Designing a minibinder against an archaeal RraA family protein

A lone tyrosine is the only aromatic residue in this site on an archaeal RraA family protein. Around it, strands and loops present a mix of basic, acidic and aliphatic side chains.

Target sequence: MLAGVLRLKGKSSVSVYCERLRSIFSTNISDAMDRLNIRGNVMSPDIKPVISGMKVCGEAFTVRATRAIKGETLEEYVYFLKHLEKLSTGTVLVIDGKECYDVALWGELTTNWAISKGLGGVVIDGRVRDTPRMASLKFPVFARGSVPTDAVGRVGFTDINKPILCGNVIVKPGDIIFGDMDGVVVIPKSDVKKIIDLAEEIRSLEDKVRERLRTGDSLLTLVREFGVL

Starting minibinder, 76 residues: GVTREDIEEVMRYQAKHVRRIARRFLKNGSKDPEARKWFRRFVREFRRDFRRFLRNFRRARRRERRRRRDDRDDRR

Modelled complex:
Amino acid sequence: MLAGVLRLKGKSSVSVYCERLRSIFSTNISDAMDRLNIRGNVMSPDIKPVISGMKVCGEAFTVRATRAIKGETLEEYVYFLKHLEKLSTGTVLVIDGKECYDVALWGELTTNWAISKGLGGVVIDGRVRDTPRMASLKFPVFARGSVPTDAVGRVGFTDINKPILCGNVIVKPGDIIFGDMDGVVVIPKSDVKKIIDLAEEIRSLEDKVRERLRTGDSLLTLVREFGVL
Amino acid sequence: GVTREDIEEVMRYQAKHVRRIARRFLKNGSKDPEARKWFRRFVREFRRDFRRFLRNFRRARRRERRRRRDDRDDRR
């Protein structure tokens, strides 16, 4: 049996959804979720792209970062690394780092590793470092800013691929993570198709309204015709 | 969306995590002044986060009850 028959696969449903989302903004997704009464899925605005203009989209793989206590072993860290080796192309790593805000959970070397594995990006409720060096790598990193302090010897990882809080939002393994300059949105796996369908409709409506404004239609006329902008 | 079940599941993992940290602290850290300072901060921050979770849970339950009532009224 060829364990690596990956060359034969078509695109995953997540990959297809993220291709559709390329022309969509986080605001369209948020509006779609509002119309569907799906609340509580927009992360804290403090979580921002490290490199301006970057977008992230992919299936969540979740983990909690925790403070190492004196006497703890390397064995737990090795166990975490074994999980990282198995990550699928396009996966977005989501890190709850709120216990460790004084430590960088990500940097230039981990970014190079993530690129080599084909990850879709990383979203961190925590801080990073090496931001000047990361700027040239064009890999989506979302975080709460930066600190220079290294994680080695200070941080362990637990709750690997379990439900976590990131940016004050519940993130479950397999949720679709989407982020841009306006923020990070978590699309529940169970609702992904209907949210994307509606977000596309909203985007299309926005395009129509924008063209009408460019050709001189009044805001009053458009509000009366479409209800809102 | 965020459901009552989602909140309950996350709370279970939070409680498991707190118990693990407490066990590790008692085993390895209770005599170390820096570990004691860190553990007190951890407990304080967990209590704050836990209160926030409870508020969100209560709000989600209230919204769920209102939707069910509104749905019944709309069928008339």
């Amino acid at each position: 049996m060829l364990a690596g028959v990956l060359r034969l696969k078509g695109k995953s449903s997540v990959s297809v959804y993220c291709e559709r989302l390329r022309s969509i903004f986080s605001t369209n997704i948020s509006d779609a979720m509002d119309r569907l009464n799906i609340r509580g899925n927009v992360m804290s605005p403090d979580i921002k792209p490290v490199i301006s203009g970057m977008k992230v989209c992919g299936e969540a793989f979740t983990v909690r970062a925790t403070r190492a206590i004196k006497g703890e072993t390397l064995e737990e860290y090795v166990y975490f690394l074994k999980h990282l080796e198995k990550l699928s192309t396009g996966t977005v790593l989501v890190i709850d780092g709120k216990e460790c805000y004084d430590v960088a959970l990500w940097g230039e070397l981990t970014t190079n590793w993530a690129i080599s594995k084909g990850l879709g990006g990383v979203v961190i409720d925590g801080r990073v470092r090496d931001t000047p060096r990361m700027a040239s790598l064009k890999f989506p990193v979302f975080a709460r800013g930066s600190v220079p302090t290294d994680a080695v010897g200070r941080v362990g990882f637990t709750d690997i691929n379990k439900p976590i809080l990131c940016g004050n939002v519940i993130v479950k393994p397999g949720d679709i993570i989407f982020g841009d300059m306006d923020g990070v949105v978590v699309i529940p796996k169970s609702d992904v198709k209907k949210i994307i369908d509606l977000a596309e409709e909203i985007r299309s409506l926005e395009d129509k309204v924008r063209e009408r404004l460019r050709t001189g239609d009044s805001l009053l006329t458009l509000v009366r015709e479409f209800g809102v902008l | 969306g965020v459901t009552r079940e989602d909140i309950e599941e996350v709370m279970r993992y939070q409680a498991k995590h707190v118990r693990r940290i407490a066990r590790r602290f008692l085993k390895n850290g209770s005599k170390d002044p820096e570990a004691r300072k860190w553990f007190r901060r951890f407990v304080r921050e967990f209590r704050r986060d836990f209160r926030r979770f409870l508020r969100n849970f209560r709000r989600a339950r209230r919204r769920e009850r209102r939707r069910r009532r509104d749905d019944r009224d709309d069928r008339r």

At the start, the binder's first helix lies along target K172, I170, P163, K162, R64 and E72, while its second helix reaches target R67, E99 and L165. Nothing here is measured: the structures are computed, and every outcome is inferred from them. Each trial makes replacements in the running best and is compared with it. Replacements always refer to binder residues.

1. Q: What happens with H17D and R24N, both in helix 1? A: Predicted affinity falls sharply. Binder H17 had rested against target R64 and hydrogen-bonded to E99, while binder R24 bonded to the target's R67 backbone and formed a salt bridge with E72. The variant cannot be placed reliably. Aspartate may repel E99, and asparagine lacks arginine's reach and charge, but their effects cannot be separated. The start remains the running best.

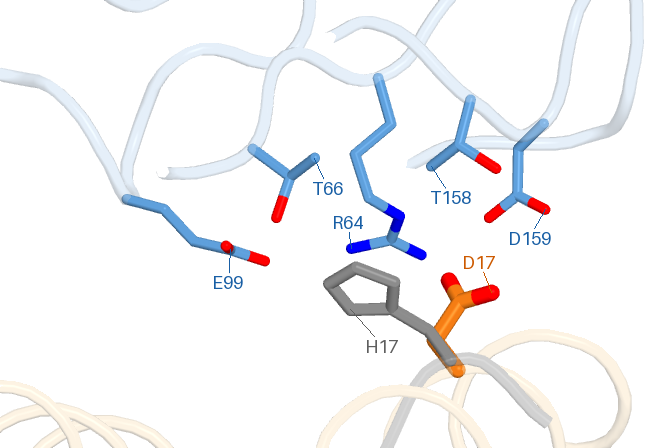
H17D is shown near target R64, T66 and E99 with the designs superimposed, the old side chain gray, the new one orange and target residues blue. Throughout, dashed lines are the polar contacts of just the one model drawn; some don't hold up in repeat predictions, and the text doesn't count them.

2. Q: How does the design fare with Y13S in helix 1 and W38N in helix 2? A: The pair is expected to reduce affinity greatly. Binder Y13 had covered target K162 and P163, and binder W38 lay against target R67. Small polar side chains probably cannot replace those broad rings, and no dependable pose emerges. Neither replacement is kept.

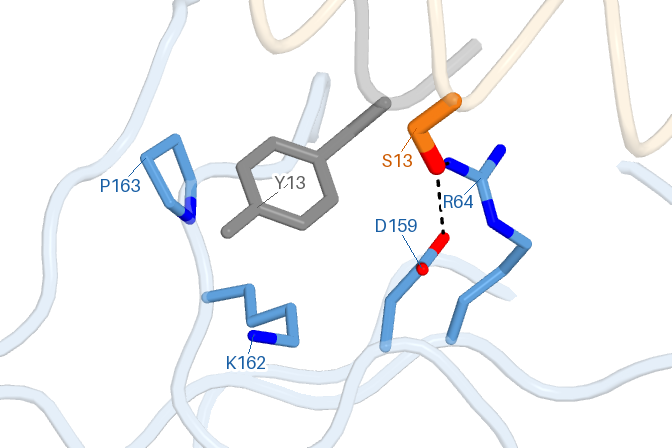
Y13S is shown with target R64, D159, K162 and P163.

3. Q: What if Y13S comes with D6E, also in helix 1? A: Again predicted affinity drops steeply, and both are discarded. Binder D6 had formed a salt bridge with target K172; the variant's contacts are uncertain. Glutamate preserves the charge, so the missing tyrosine ring is the likelier cause.

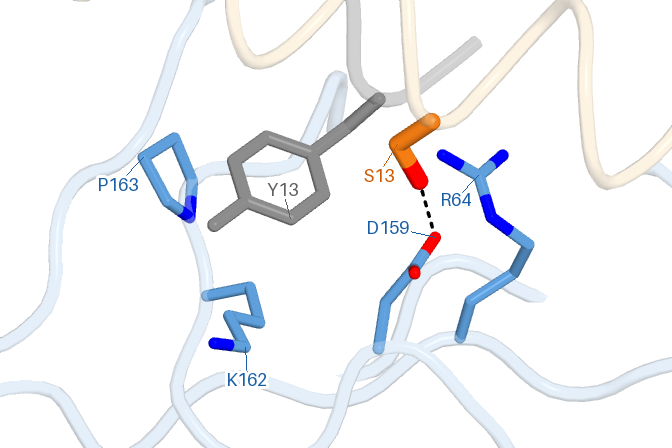
Y13S is shown beside target D159, K162 and P163.

4. Q: What does W38D do alone? A: It is expected to reduce affinity by a wide margin, so tryptophan stays. Aspartate could in principle pair with target R67, yet no trustworthy pose results. The position seems to need a flat surface against that arginine more than an opposite charge.

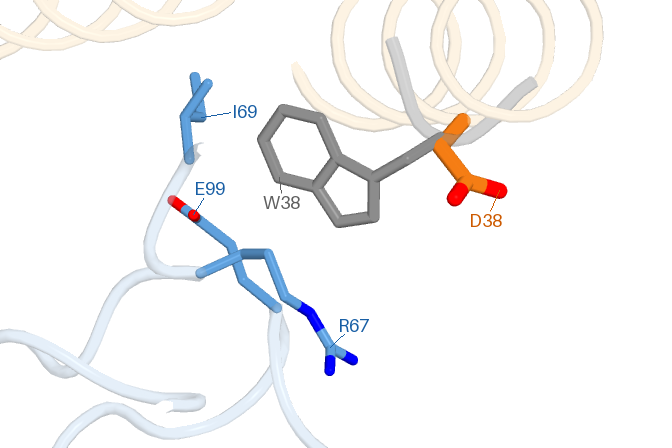
W38D is shown near target R67, I69 and E99 with the designs superimposed.

5. Q: What follows from R52T in helix 2? A: Predicted affinity rises. Arginine had only grazed target N168, and threonine brushes both L165 and N168. Elsewhere, binder V10 gains packing with target P163, Y13 with target D159, and W38 with target I69, while binder R20 loses its packing with target T158 and salt bridge with D159. Removing a long charged side chain may let the helices settle differently. R52T enters the running best.

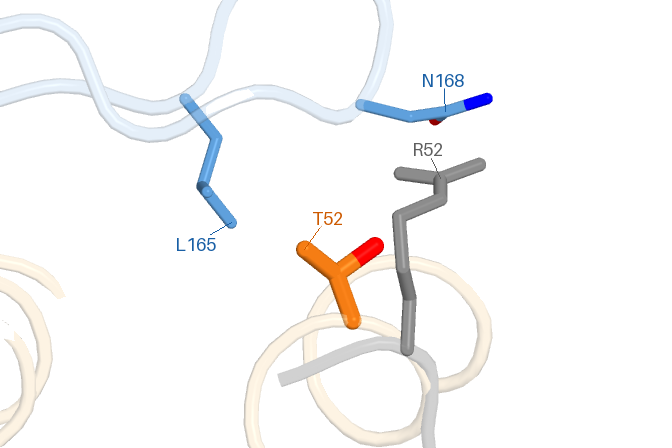
R52T is shown near target L165 and N168 with the designs superimposed.

6. Q: How do R24H and N28Q in helix 1 compare? A: They are expected to reduce affinity and are dropped. Binder R24 had lain against target I69 and paired with E72, whereas binder N28 had no consistent partner. The new pose is uncertain. Histidine, shorter and mostly neutral, probably substitutes poorly for arginine, though N28Q may contribute.

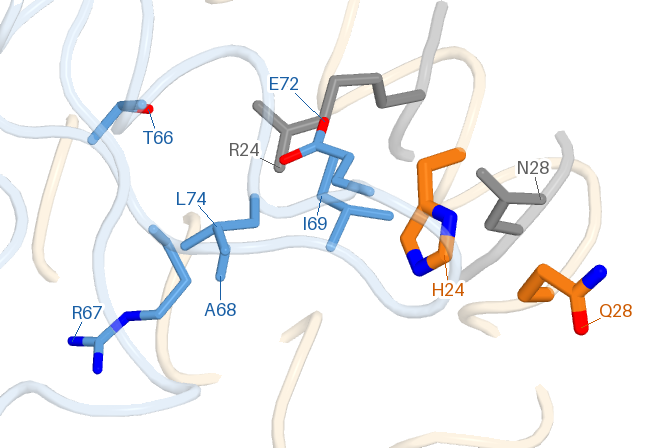
R24H and N28Q are shown with target T66, R67, I69 and E72.

7. Q: What comes of R41K and T52I in helix 2? A: Predicted affinity is essentially unchanged. Binder R41 had paired with target D102 while sitting near the like charge of R67; lysine keeps no regular contact. Isoleucine packs more fully against target L165 and N168, and binder R48 gains a hydrogen bond to N168. Gains and losses may cancel, and the running best stays as it is.

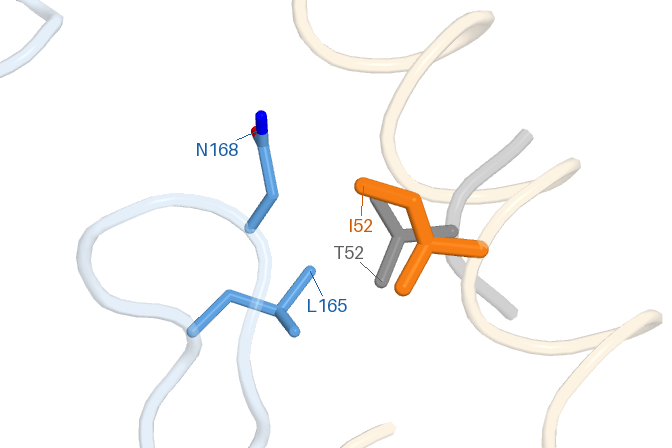
T52I is shown with target L165 and N168.

8. Q: What is the effect of Y13D alone? A: A large fall in affinity is predicted, so tyrosine is retained. Its ring had spanned target D159, K162 and P163, and the variant has no reliable pose. Aspartate might attract K162, but could repel D159 and offers little surface to the proline. As with serine, losing the ring is a plausible explanation.

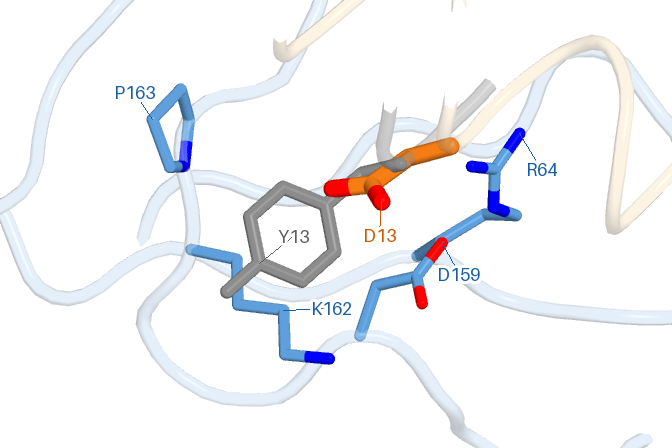
Y13D is shown with target D159, K162 and P163.

9. Q: What about Y13N with D49E in helix 2? A: Predicted affinity falls, and neither is adopted. Binder D49 had touched target L165 and formed a salt bridge with K98. The pose becomes uncertain, as with the earlier replacements of Y13, but this pair cannot apportion the loss.

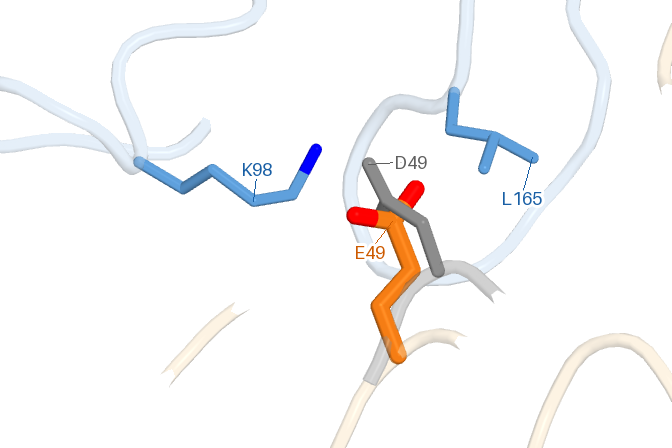
D49E is shown near target K98 and L165 with the designs superimposed.

10. Q: And D49E by itself? A: It is expected to reduce affinity, so aspartate stays. Glutamate preserves the salt bridge with target K98 and the packing with L165. However, binder E45 loses contact with target K98, and binder R59 with target R39. The extra methylene may nudge helix 2 out of position, even though the charge is conserved.

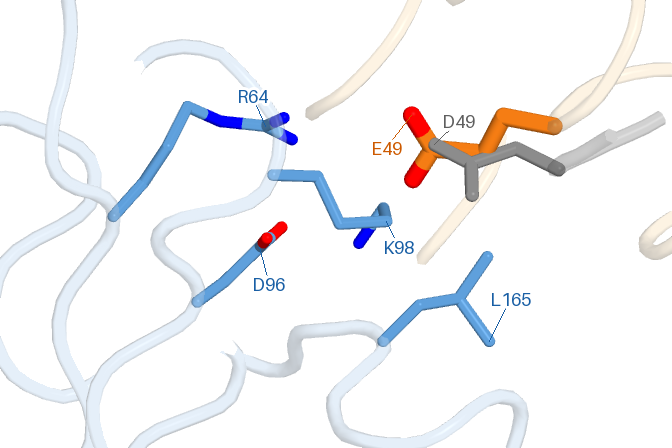
D49E is shown with target R64, D96, K98 and L165.

11. Q: What happens when D6E accompanies F53L in helix 2? A: The pair is expected to enhance affinity greatly. Phenylalanine had packed against target L165; leucine meets both L165 and I170. Binder E6 still touches target K172 but loses the salt bridge. Binder V2 gains target I170 as V10 leaves it, and binder R24 trades packing with target I69 for a hydrogen bond to T66. Leucine may fit the aliphatic patch more snugly, though neither replacement is tested alone. Both join the running best.

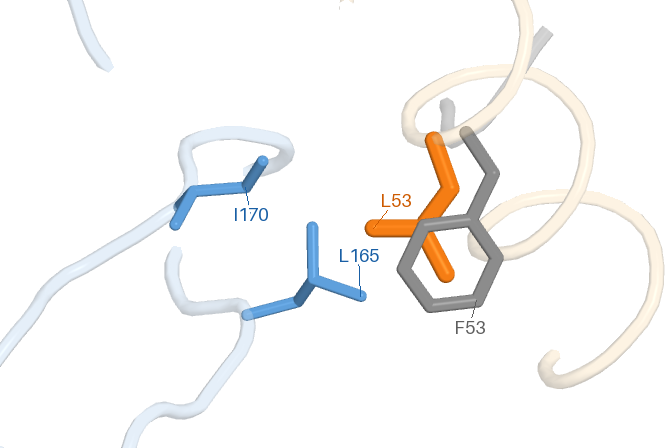
F53L is shown with target L165 and I170.

12. Q: What do G1M in the N-terminal loop and F46Y in helix 2 bring? A: Predicted affinity holds about level. Methionine keeps the backbone hydrogen bond to target D191 and adds packing with target I38. Binder F46 had no stable partner, whereas tyrosine hydrogen-bonds to target R64 and E99 and lies against K98 and E99. These added contacts do not explain the flat result, and neither replacement is kept.

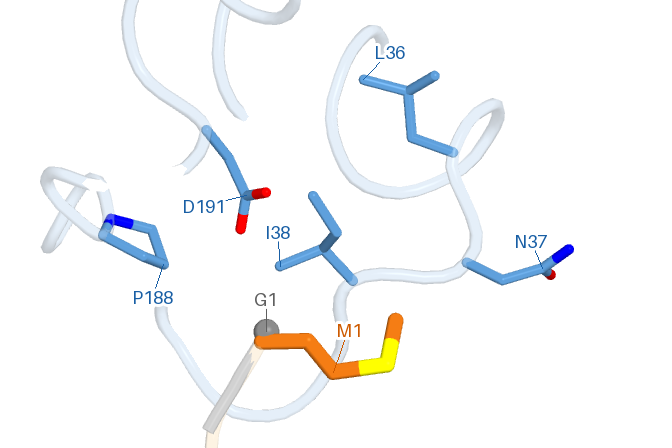
G1M is shown with target L36, N37, I38, P188 and D191.

13. Q: How does the design respond to Q14E in helix 1 and R59P in helix 2? A: Predicted affinity falls a long way. Binder Q14 had hydrogen-bonded to target R64; glutamate makes a salt bridge there and touches L165, but also approaches the acidic D96. Proline loses arginine's contact with target R39, and binder G1 and W38 lose hydrogen bonds to the target. Charge repulsion, a proline-distorted helix, or both could be responsible. The pair is set aside.

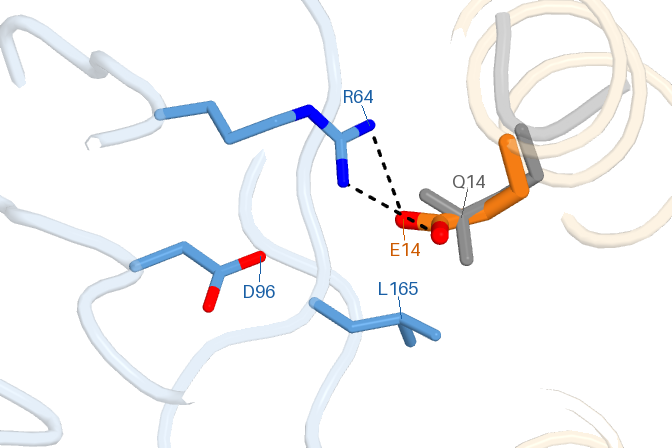
Q14E is shown with target R64, D96 and L165.

14. Q: What results from E6D and R24Q? A: Together they are expected to reduce affinity, and are not carried forward. Aspartate restores the salt bridge with target K172. Glutamine, however, merely skims target I69, giving up arginine's bonds to T66, the R67 backbone and E72. That loss probably matters, although reversing D6E may also cost something.

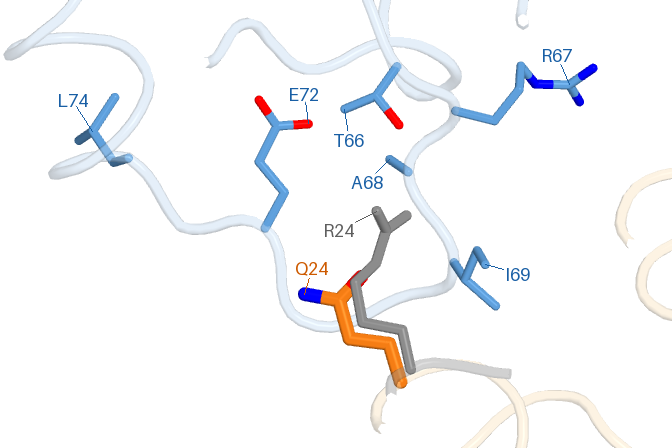
R24Q is shown with target T66, R67, I69 and E72.

15. Q: What about R24A with R41K? A: Predicted affinity drops heavily, so both arginines stay. Alanine hardly reaches target I69 and cannot bond to T66, R67 or E72. Lysine loses binder R41's faint contacts with target K98 and Y101. Since R41K was part of a neutral pair in trial 7, R24A is the stronger suspect.

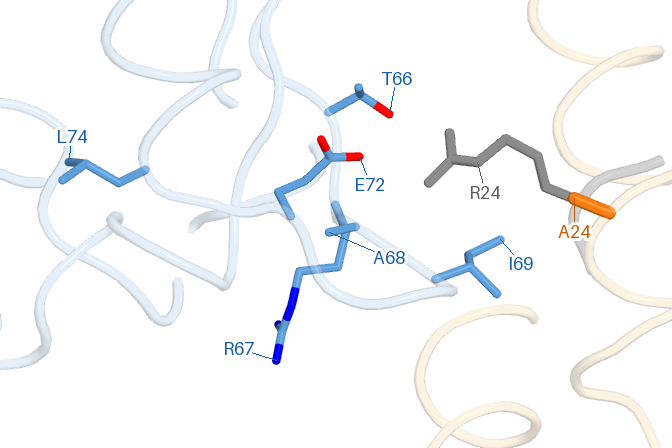
R24A is shown with target T66, R67, I69 and E72.

16. Q: What do V2I in the N-terminal loop and F42I in helix 2 do? A: They are expected to enhance affinity. Binder V2 had packed against target I170, and the larger isoleucine also reaches K172. Binder I42 rests against target E99, as phenylalanine did. Binder N28 gains a hydrogen bond to target E72 and D49 packs against target K98, while binder E9 leaves target P163. A closer fit is plausible, with the credit undivided. Both enter the running best.

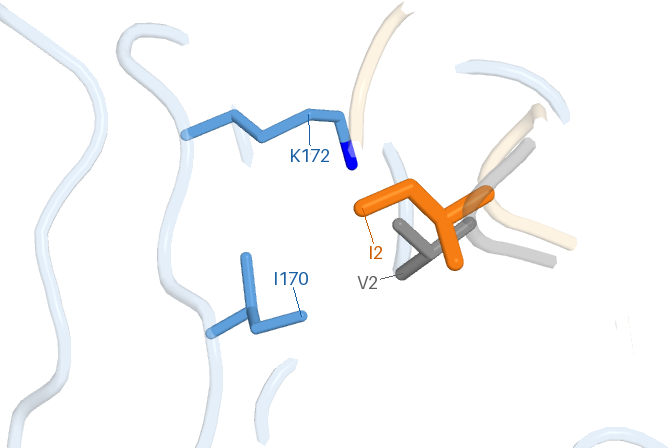
V2I is shown with target I170 and K172.

The overall best carries V2I, D6E, F42I, R52T and F53L. Its interface is modelled with confidence, and its predicted affinity is far above that of the start.

Final sequence: GITREEIEEVMRYQAKHVRRIARRFLKNGSKDPEARKWFRRIVREFRRDFRTLLRNFRRARRRERRRRRDDRDDRR

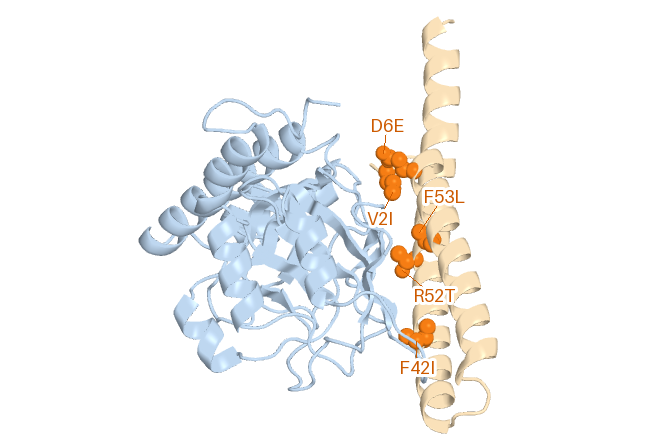
The final complex shows the target in pale blue and the binder in pale orange, with side chains that differ from the start as orange spheres.

What does this target want from a binder? The predictions favor broad aromatic rings at binder Y13, over target K162 and P163, and at binder W38, against target R67 and I69. They favor arginine at binder 24, reaching target T66, the R67 backbone and E72, although that evidence comes from paired replacements. Binder 49 does better with aspartate than glutamate beside target K98. Around target L165 and I170, the best design uses isoleucine at binder 2, threonine at 52 and leucine at 53. It also has E6 against target K172, I42 against target E99, and Q14 and H17 near target R64, none tested in isolation.

The predictions argue against small polar or acidic residues at binder 13 and 38 and against shortening R24. They also suggest caution with acids at 14 and 17, near target D96 and E99, and with proline in helix 2. An added salt bridge or hydrogen bond does not by itself assure higher predicted affinity here.